Minibinder design against a Rhodospirillales two-component response regulator

The target is a two-component response regulator from Rhodospirillales, and the chain used here may be just one domain of the protein.

Target sequence: MAGPARIMVIEDEPLIAMGIQMMLEGLGHEVPAVVDCAADAVAAAARERFDLVLADVRLKGDEDGIHAVERILALQPVAVLFLTGNPDELRLRGFDHMPVLAKPFVPASLERALKRLLAPI

The site is largely helical. One stretch of the target supplies P14, L15, I16, M18, G19, Q21, M22, M23, E25, G26 and L27, and another supplies P107, A108 and E111, with E13 and V106 in adjoining loops. Much of this surface is nonpolar, interspersed with acidic glutamates.

The starting design is an 80-residue minibinder: MSELSKPIVRFQADLFGWNAERHGNREGERIARRIARARSVEEAFRLLAENVRVFGDRKLRNKFRKFVRIARRQLREAAQ

Structure prediction before any mutation:
Amino acid sequence: MAGPARIMVIEDEPLIAMGIQMMLEGLGHEVPAVVDCAADAVAAAARERFDLVLADVRLKGDEDGIHAVERILALQPVAVLFLTGNPDELRLRGFDHMPVLAKPFVPASLERALKRLLAPI
Amino acid sequence: MSELSKPIVRFQADLFGWNAERHGNREGERIARRIARARSVEEAFRLLAENVRVFGDRKLRNKFRKFVRIARRQLREAAQ
Repeated sequence: MAGPARIMVIEDEPLIAMGIQMMLEGLGHEVPAVVDCAADAVAAAARERFDLVLADVRLKGDEDGIHAVERILALQPVAVLFLTGNPDELRLRGFDHMPVLAKPFVPASLERALKRLLAPI
Repeated sequence: MSELSKPIVRFQADLFGWNAERHGNREGERIARRIARARSVEEAFRLLAENVRVFGDRKLRNKFRKFVRIARRQLREAAQ
């Protein structure tokens, strides 16, 4: 049914970002963008289409992952999975109904979340 | 093992074991458990680097080697 998904990863810890990319590619997906700030995430979304944005809520800089996702969704329809150590941030910003994966997470938890988000309905 | 190095070792072991399980690789799963039980971060990195050959996929092996290089660099920089 569906071919490989094209996934953007927004994560400012390099080892975590690489581990996420390895997991996604191991599942057969493409990761054309790995970015560490909101501005680069928005620039990537302006240049190409994605099936999923995997966004850390906290980022260095003036804008966080929620800001990045808001701006990305204004540019294209895309599924979103948030990564957070504090889900209250999502609730307070009106994003508590969005899919979320609690940090710290193990590869199996990410795999399960992706299966739900990318499965045909 | 230091507080910083424990999460890195667990992440490496989990990632290695996850890939082994997906490929039906029982030897790789056994190696992942050895990595998780390592007494030092250097033992964990050595076990990972020495045993990437259990995977037939050359790109996967190279990614694990790169992972170790980056992890070692980050730990050295954090320790000053």

It meets the target through helix 1 (binder I8, F11, D14, L15, W18 and R22) and helix 4 (binder K63, F64, K66, F67, I70, A71 and Q74). All structures and binding changes described here are a computational model's predictions, not experimental observations. Each mutant carries a replacement in the binder and is compared with the parent sequence, meaning the best design up to that point.

F64->M is predicted to bind more weakly than the starting design. In helix 4, F64 rests against target M22, whereas the methionine mutant cannot be placed on the target with confidence. A rigid aromatic ring may support this part of the interface better than a flexible chain does. The parent sequence is unchanged.

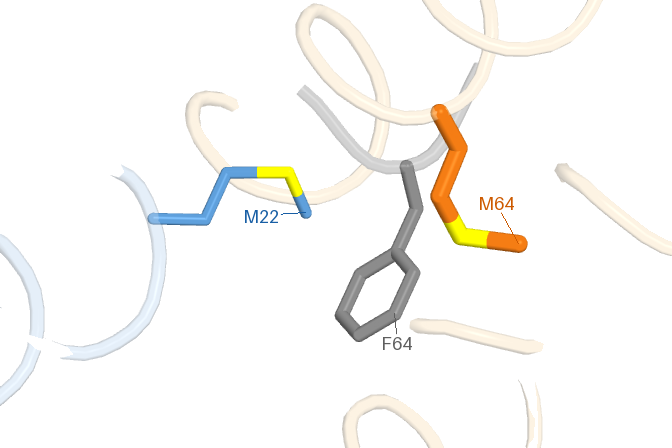
F64->M beside target M22, with the old side chain in gray, the new one in orange and target residues in blue. The close-ups each come from a single predicted structure, whose polar contacts are dashed; the description keeps to bonds found in a majority of the models.

N19->L comes out far ahead in the prediction. The asparagine, in helix 1, has no consistent contact with the target, and the leucine only grazes target M22 and G26. Binder R22 also loses its contact with target L27. These small shifts hardly explain so large a gain, though a compact nonpolar side chain may suit the neighborhood of M22, and leucine generally favors a helix more than asparagine does. This mutant becomes the parent sequence.

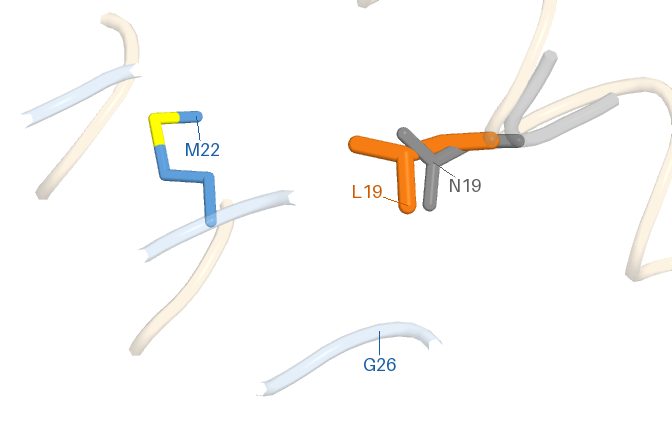
N19->L with target M22 and G26.

With K63->Y, the binder is predicted to bind more weakly. The helix 4 lysine lies against target M22 and forms a salt bridge with target E25. Tyrosine spreads over target M18, G19 and M22 and hydrogen bonds to the G19 backbone, but gives up the salt bridge. Binder F11 and D14 pick up target F105 and P107, respectively, while binder F64 loses target M22 and binder A71 loses target L15. The new contacts apparently do not make up for the lost charge pair and disturbed packing, and K63 stays.

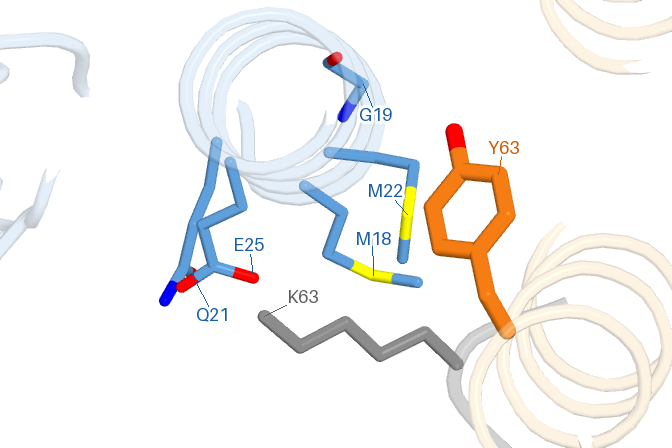
K63->Y with target M18, G19, Q21, M22 and E25.

G28->L falls far behind in the prediction. The glycine sits in helix 2 and makes no regular contact with the target, yet the leucine mutant has no reliable bound arrangement. Interface contacts do not account for this. One possibility is that the binder's own fold has no room for a large side chain here, and the glycine is kept.

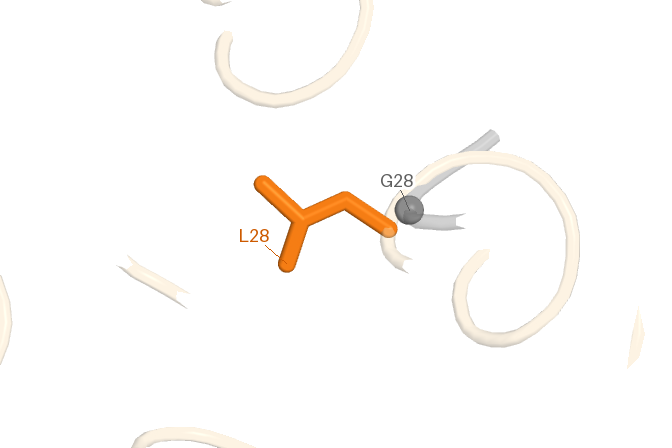
G28->L, with no target residue near enough to be drawn.

The mutant Q74->G is predicted to bind more weakly than the parent sequence. Glutamine at this helix 4 position leans on target L15, and glycine, having no side chain, loses that contact. Glycine also tends to destabilize helices, so either effect could contribute. Q74 remains.

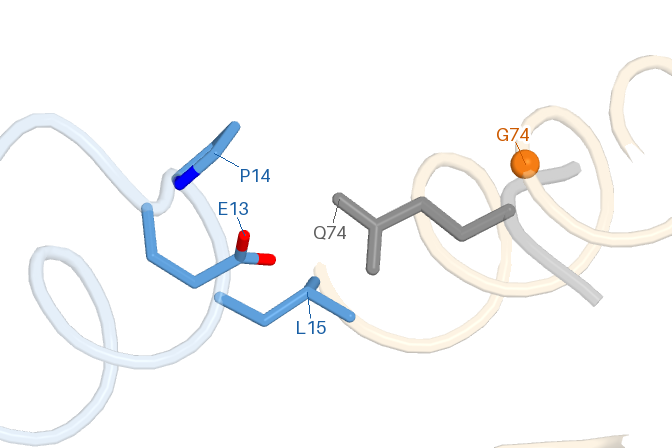
Q74->G with target E13, P14 and L15.

F11->R comes out ahead in the prediction. In the parent sequence, this helix 1 phenylalanine covers target I16, G19 and M23, while arginine only brushes I16. Less contact thus goes with a better result, which the contacts alone cannot explain. A bulky ring here may interfere with how the rest of the binder settles onto the site. The replacement is carried forward alongside N19->L.

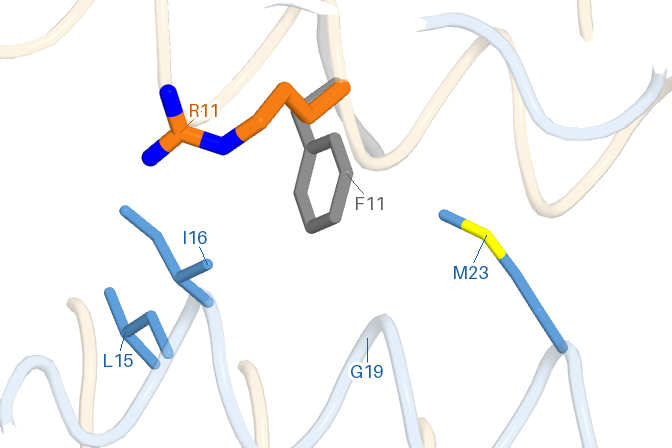
F11->R with target L15, I16, G19 and M23.

S5->A leaves predicted binding about the same. Neither serine nor alanine at this early position in helix 1 engages the target consistently, which fits the lack of effect from exchanging one small side chain for another. The parent sequence keeps S5.

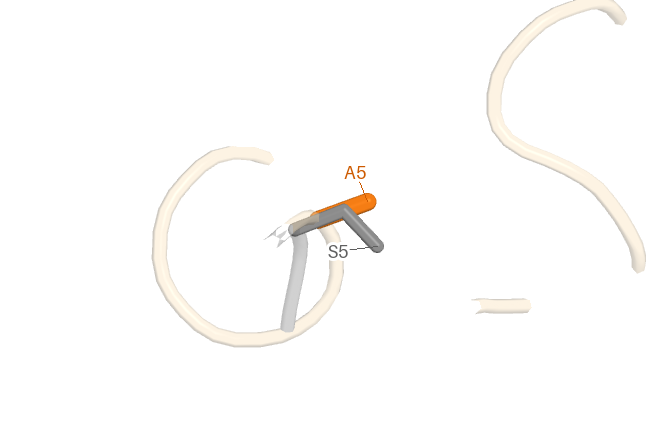
S5->A, with no target residue close enough to appear.

R11->L comes out roughly level with the parent sequence in the prediction. Arginine's light touch on target I16 gives way to leucine resting on target L15. Along helix 1, binder D14 gains target P107, binder L15 gains target G19 and binder W18 gains target G26, all without net benefit. Since a neutral side chain does as well, arginine's advantage over phenylalanine probably does not depend on its charge. R11 is retained.

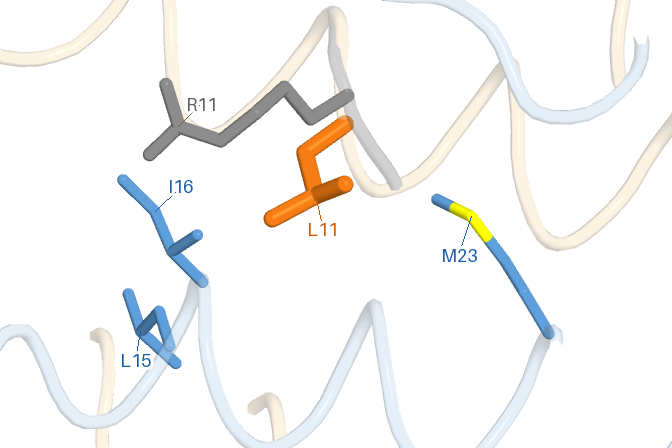
R11->L with target L15, I16 and M23.

L19->R is predicted to bind much more weakly. Leucine lies at the edge of contact with target M22 and G26, and with arginine the model finds no dependable way to dock the binder. A long, charged side chain seems poorly suited to this spot, even with the acidic target E25 nearby. The leucine stays.

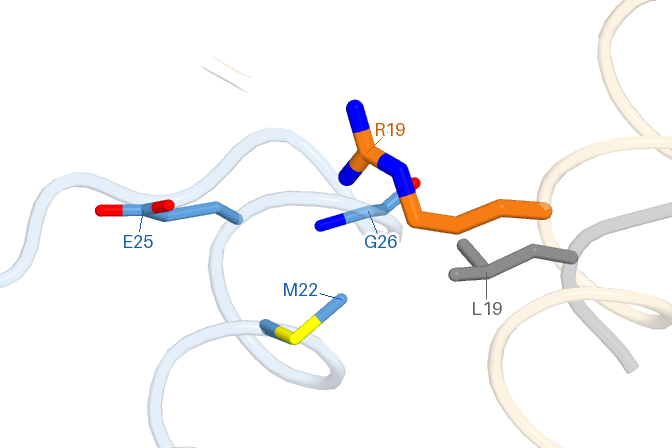
L19->R with target M22, E25 and G26.

F64->M, now made in the parent sequence carrying L19 and R11, comes out far behind in the prediction. As before, phenylalanine sits against target M22 and the methionine mutant yields no trustworthy complex. A loss in both backgrounds strengthens the inference that the ring matters, whether for meeting M22 or for bracing the binder itself. F64 is kept.

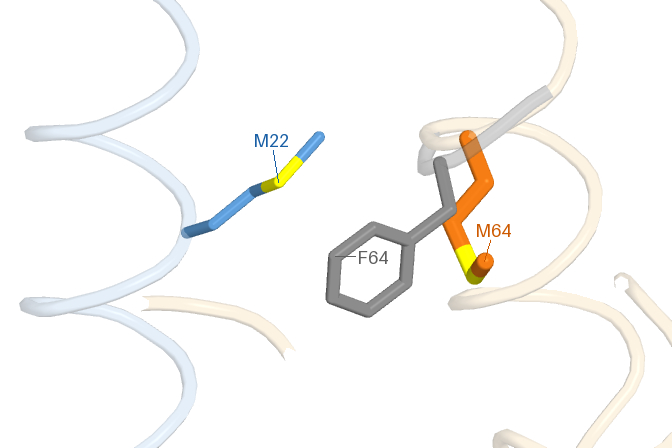
F64->M in the L19 and R11 background, next to target M22.

For F67->H, the prediction is much weaker binding. The helix 4 phenylalanine contacts target L15 and M18. Histidine keeps those, reaches target M22 and hydrogen bonds to the backbone of target L15. Binder L19 and L60 also settle against target M22, while binder I8 loses target L15 and binder L15 loses target M22. Burying a polar ring among leucine and methionine side chains probably costs more than the hydrogen bond repays. The replacement is dropped.

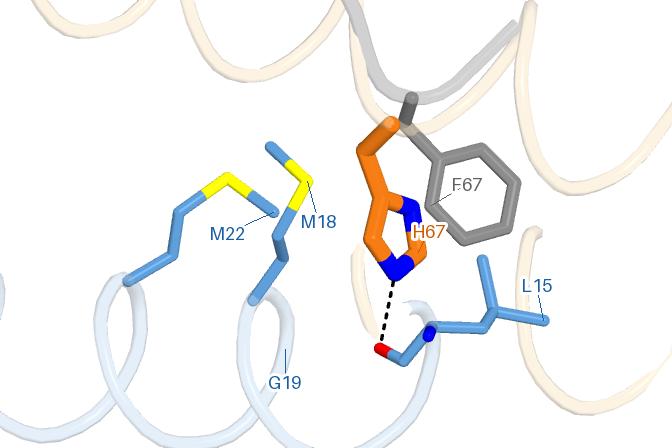
F67->H with target L15, M18, G19 and M22.

L19->Y puts the binder far behind the parent sequence in the prediction. Where leucine skims target M22 and G26, tyrosine presses on G26. Binder L15 gains target G19 and P107, and binder F16 gains target M22. However, the salt bridge from binder R22 to target E111 disappears, and binder A71 and Q74 both lose target L15. The larger ring appears to shift the binder on the site, so leucine remains.

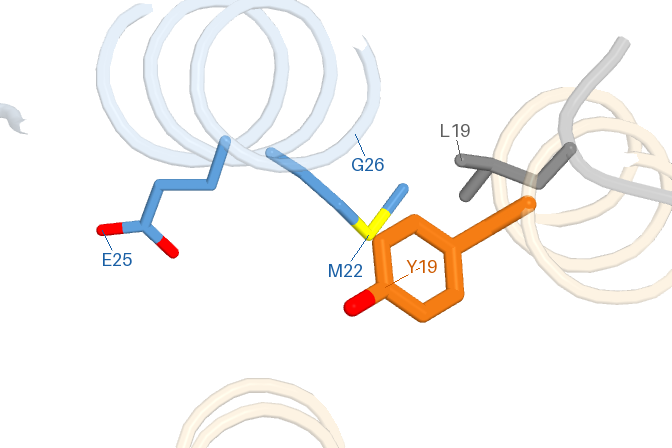
L19->Y with target M22, E25 and G26.

R22->W is predicted to bind far more weakly. This helix 1 arginine donates a hydrogen bond to the backbone of target G26 and pairs with target E111. The tryptophan mutant has no well-defined position on the target. Tryptophan lacks both the charge and the flexible reach of arginine, so it probably cannot tie those two parts of the site together. R22 is kept.

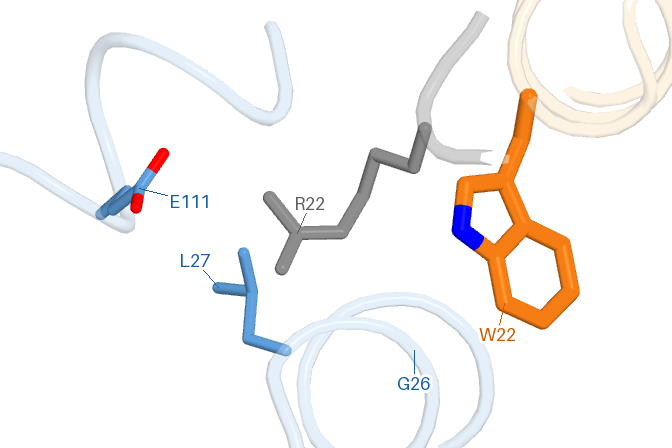
R22->W with target G26, L27 and E111.

In the prediction, R11->W comes out behind. Arginine scarcely meets target I16, whereas tryptophan lies across target I16, G19, I20, M23 and F105 and hydrogen bonds to the F105 backbone. This broad footprint does not explain the loss. Both aromatic residues tried here trail arginine, while leucine matches it, suggesting that large rings fit poorly at this position. R11 stays.

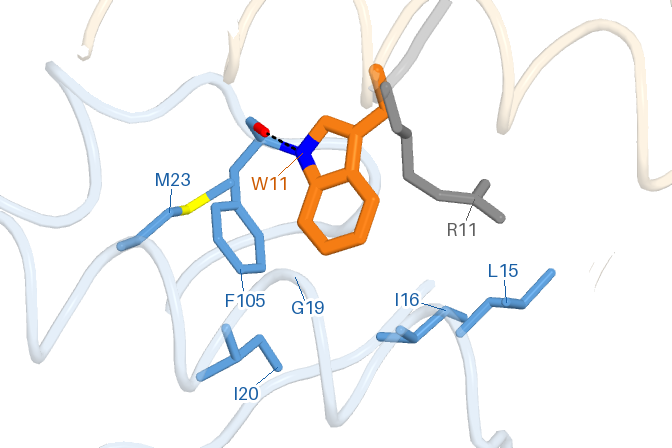
R11->W with target L15, I16, G19, I20, M23 and F105.

K59->R makes essentially no difference to predicted binding. The replacement preserves the positive charge at this helix 4 position, and neither side chain holds a lasting contact with the target, despite the nearby target E25. The parent sequence keeps K59.

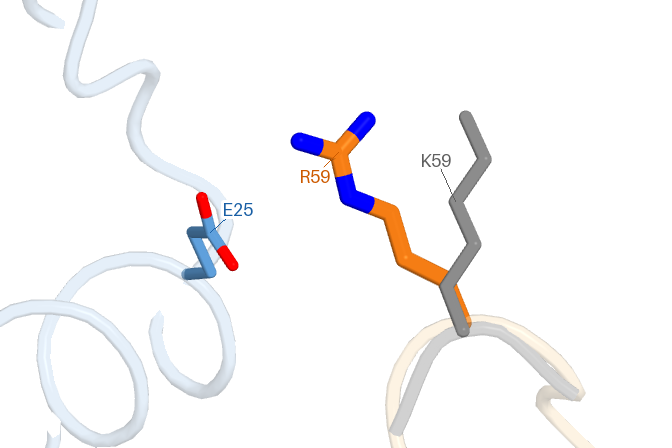
K59->R with target E25.

K63->E is predicted to bind much more weakly. Lysine contacts target M22 and pairs with target E25, but the glutamate mutant cannot be docked with any certainty. Reversing the charge would replace attraction to E25 with repulsion. Together with the smaller loss for neutral tyrosine, this suggests that a positive charge is preferred here, and K63 is retained.

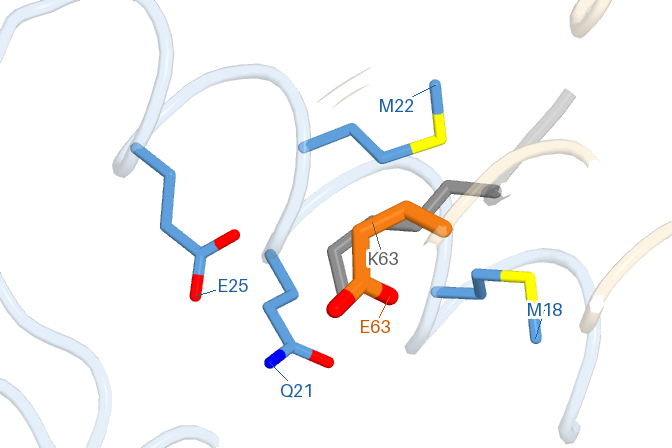
K63->E with target M18, Q21, M22 and E25.

F67->M is predicted to bind more tightly. Methionine preserves phenylalanine's contacts with target L15 and M18 and extends to target M22, while binder Q74 gains a hydrogen bond to target E13. Histidine reaches the same target residues as methionine and fares much worse, so reaching M22 is not enough. The likely advantage is a side chain that is both nonpolar and flexible enough to mold to this patch. The replacement is carried forward.

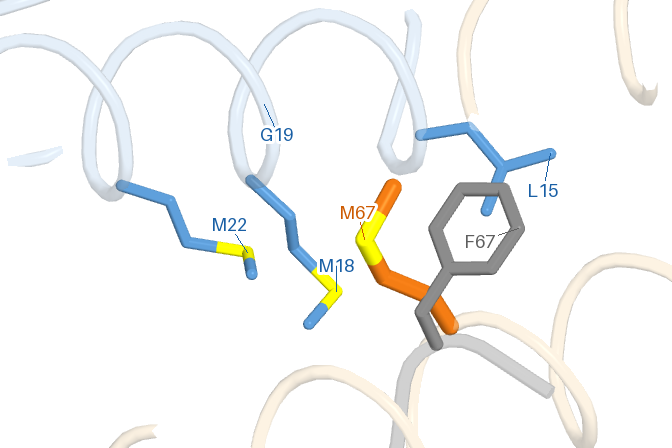
F67->M with target L15, M18, G19 and M22.

The best design overall combines F11->R + N19->L + F67->M. It comes out far ahead of the starting design in the prediction, and its interface is modelled with confidence.

Final sequence: MSELSKPIVRRQADLFGWLAERHGNREGERIARRIARARSVEEAFRLLAENVRVFGDRKLRNKFRKMVRIARRQLREAAQ

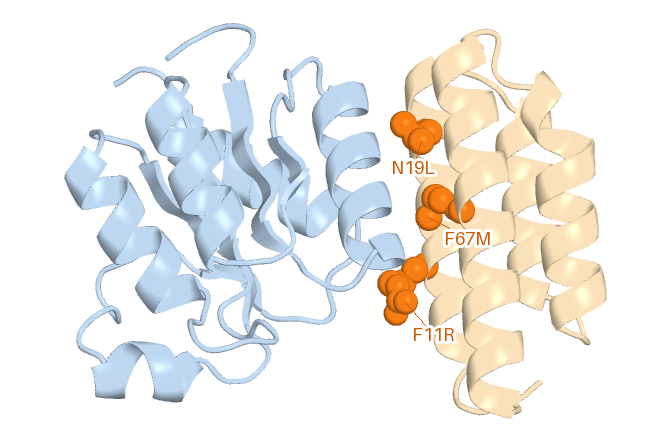
The whole final complex, with the target in pale blue, the binder in pale orange and the side chains that differ from the start as orange spheres.

For this target, the predictions favor a mostly nonpolar face formed by helices 1 and 4. Binder I8, M67, I70, A71 and Q74 gather around target L15, with Q74 also hydrogen bonding to target E13. Binder L15, K63, F64 and M67 meet target M22, and binder K66 and M67 meet target M18. Binder W18 spans target M23, L27, P107 and E111. Of these positions, 8, 15, 18, 66, 70 and 71 are never varied, so their importance rests on modelled contacts alone.

Among the side chains tried, the predictions favor flexible, nonpolar methionine at binder position 67, aromatic phenylalanine at 64, compact leucine at 19, and arginine or leucine at 11. They also favor positive charges near the target's glutamates: arginine at 22 for E111 and the G26 backbone, and lysine at 63 near E25, although the latter salt bridge is not evident in the final model. They disfavor aromatic rings at 11, arginine or tyrosine at 19, tryptophan at 22, tyrosine or glutamate at 63, methionine at 64, histidine at 67, glycine at 74 and leucine in place of G28. Added contacts or hydrogen bonds do not by themselves bring tighter predicted binding, especially when existing salt bridges or packing are lost in exchange.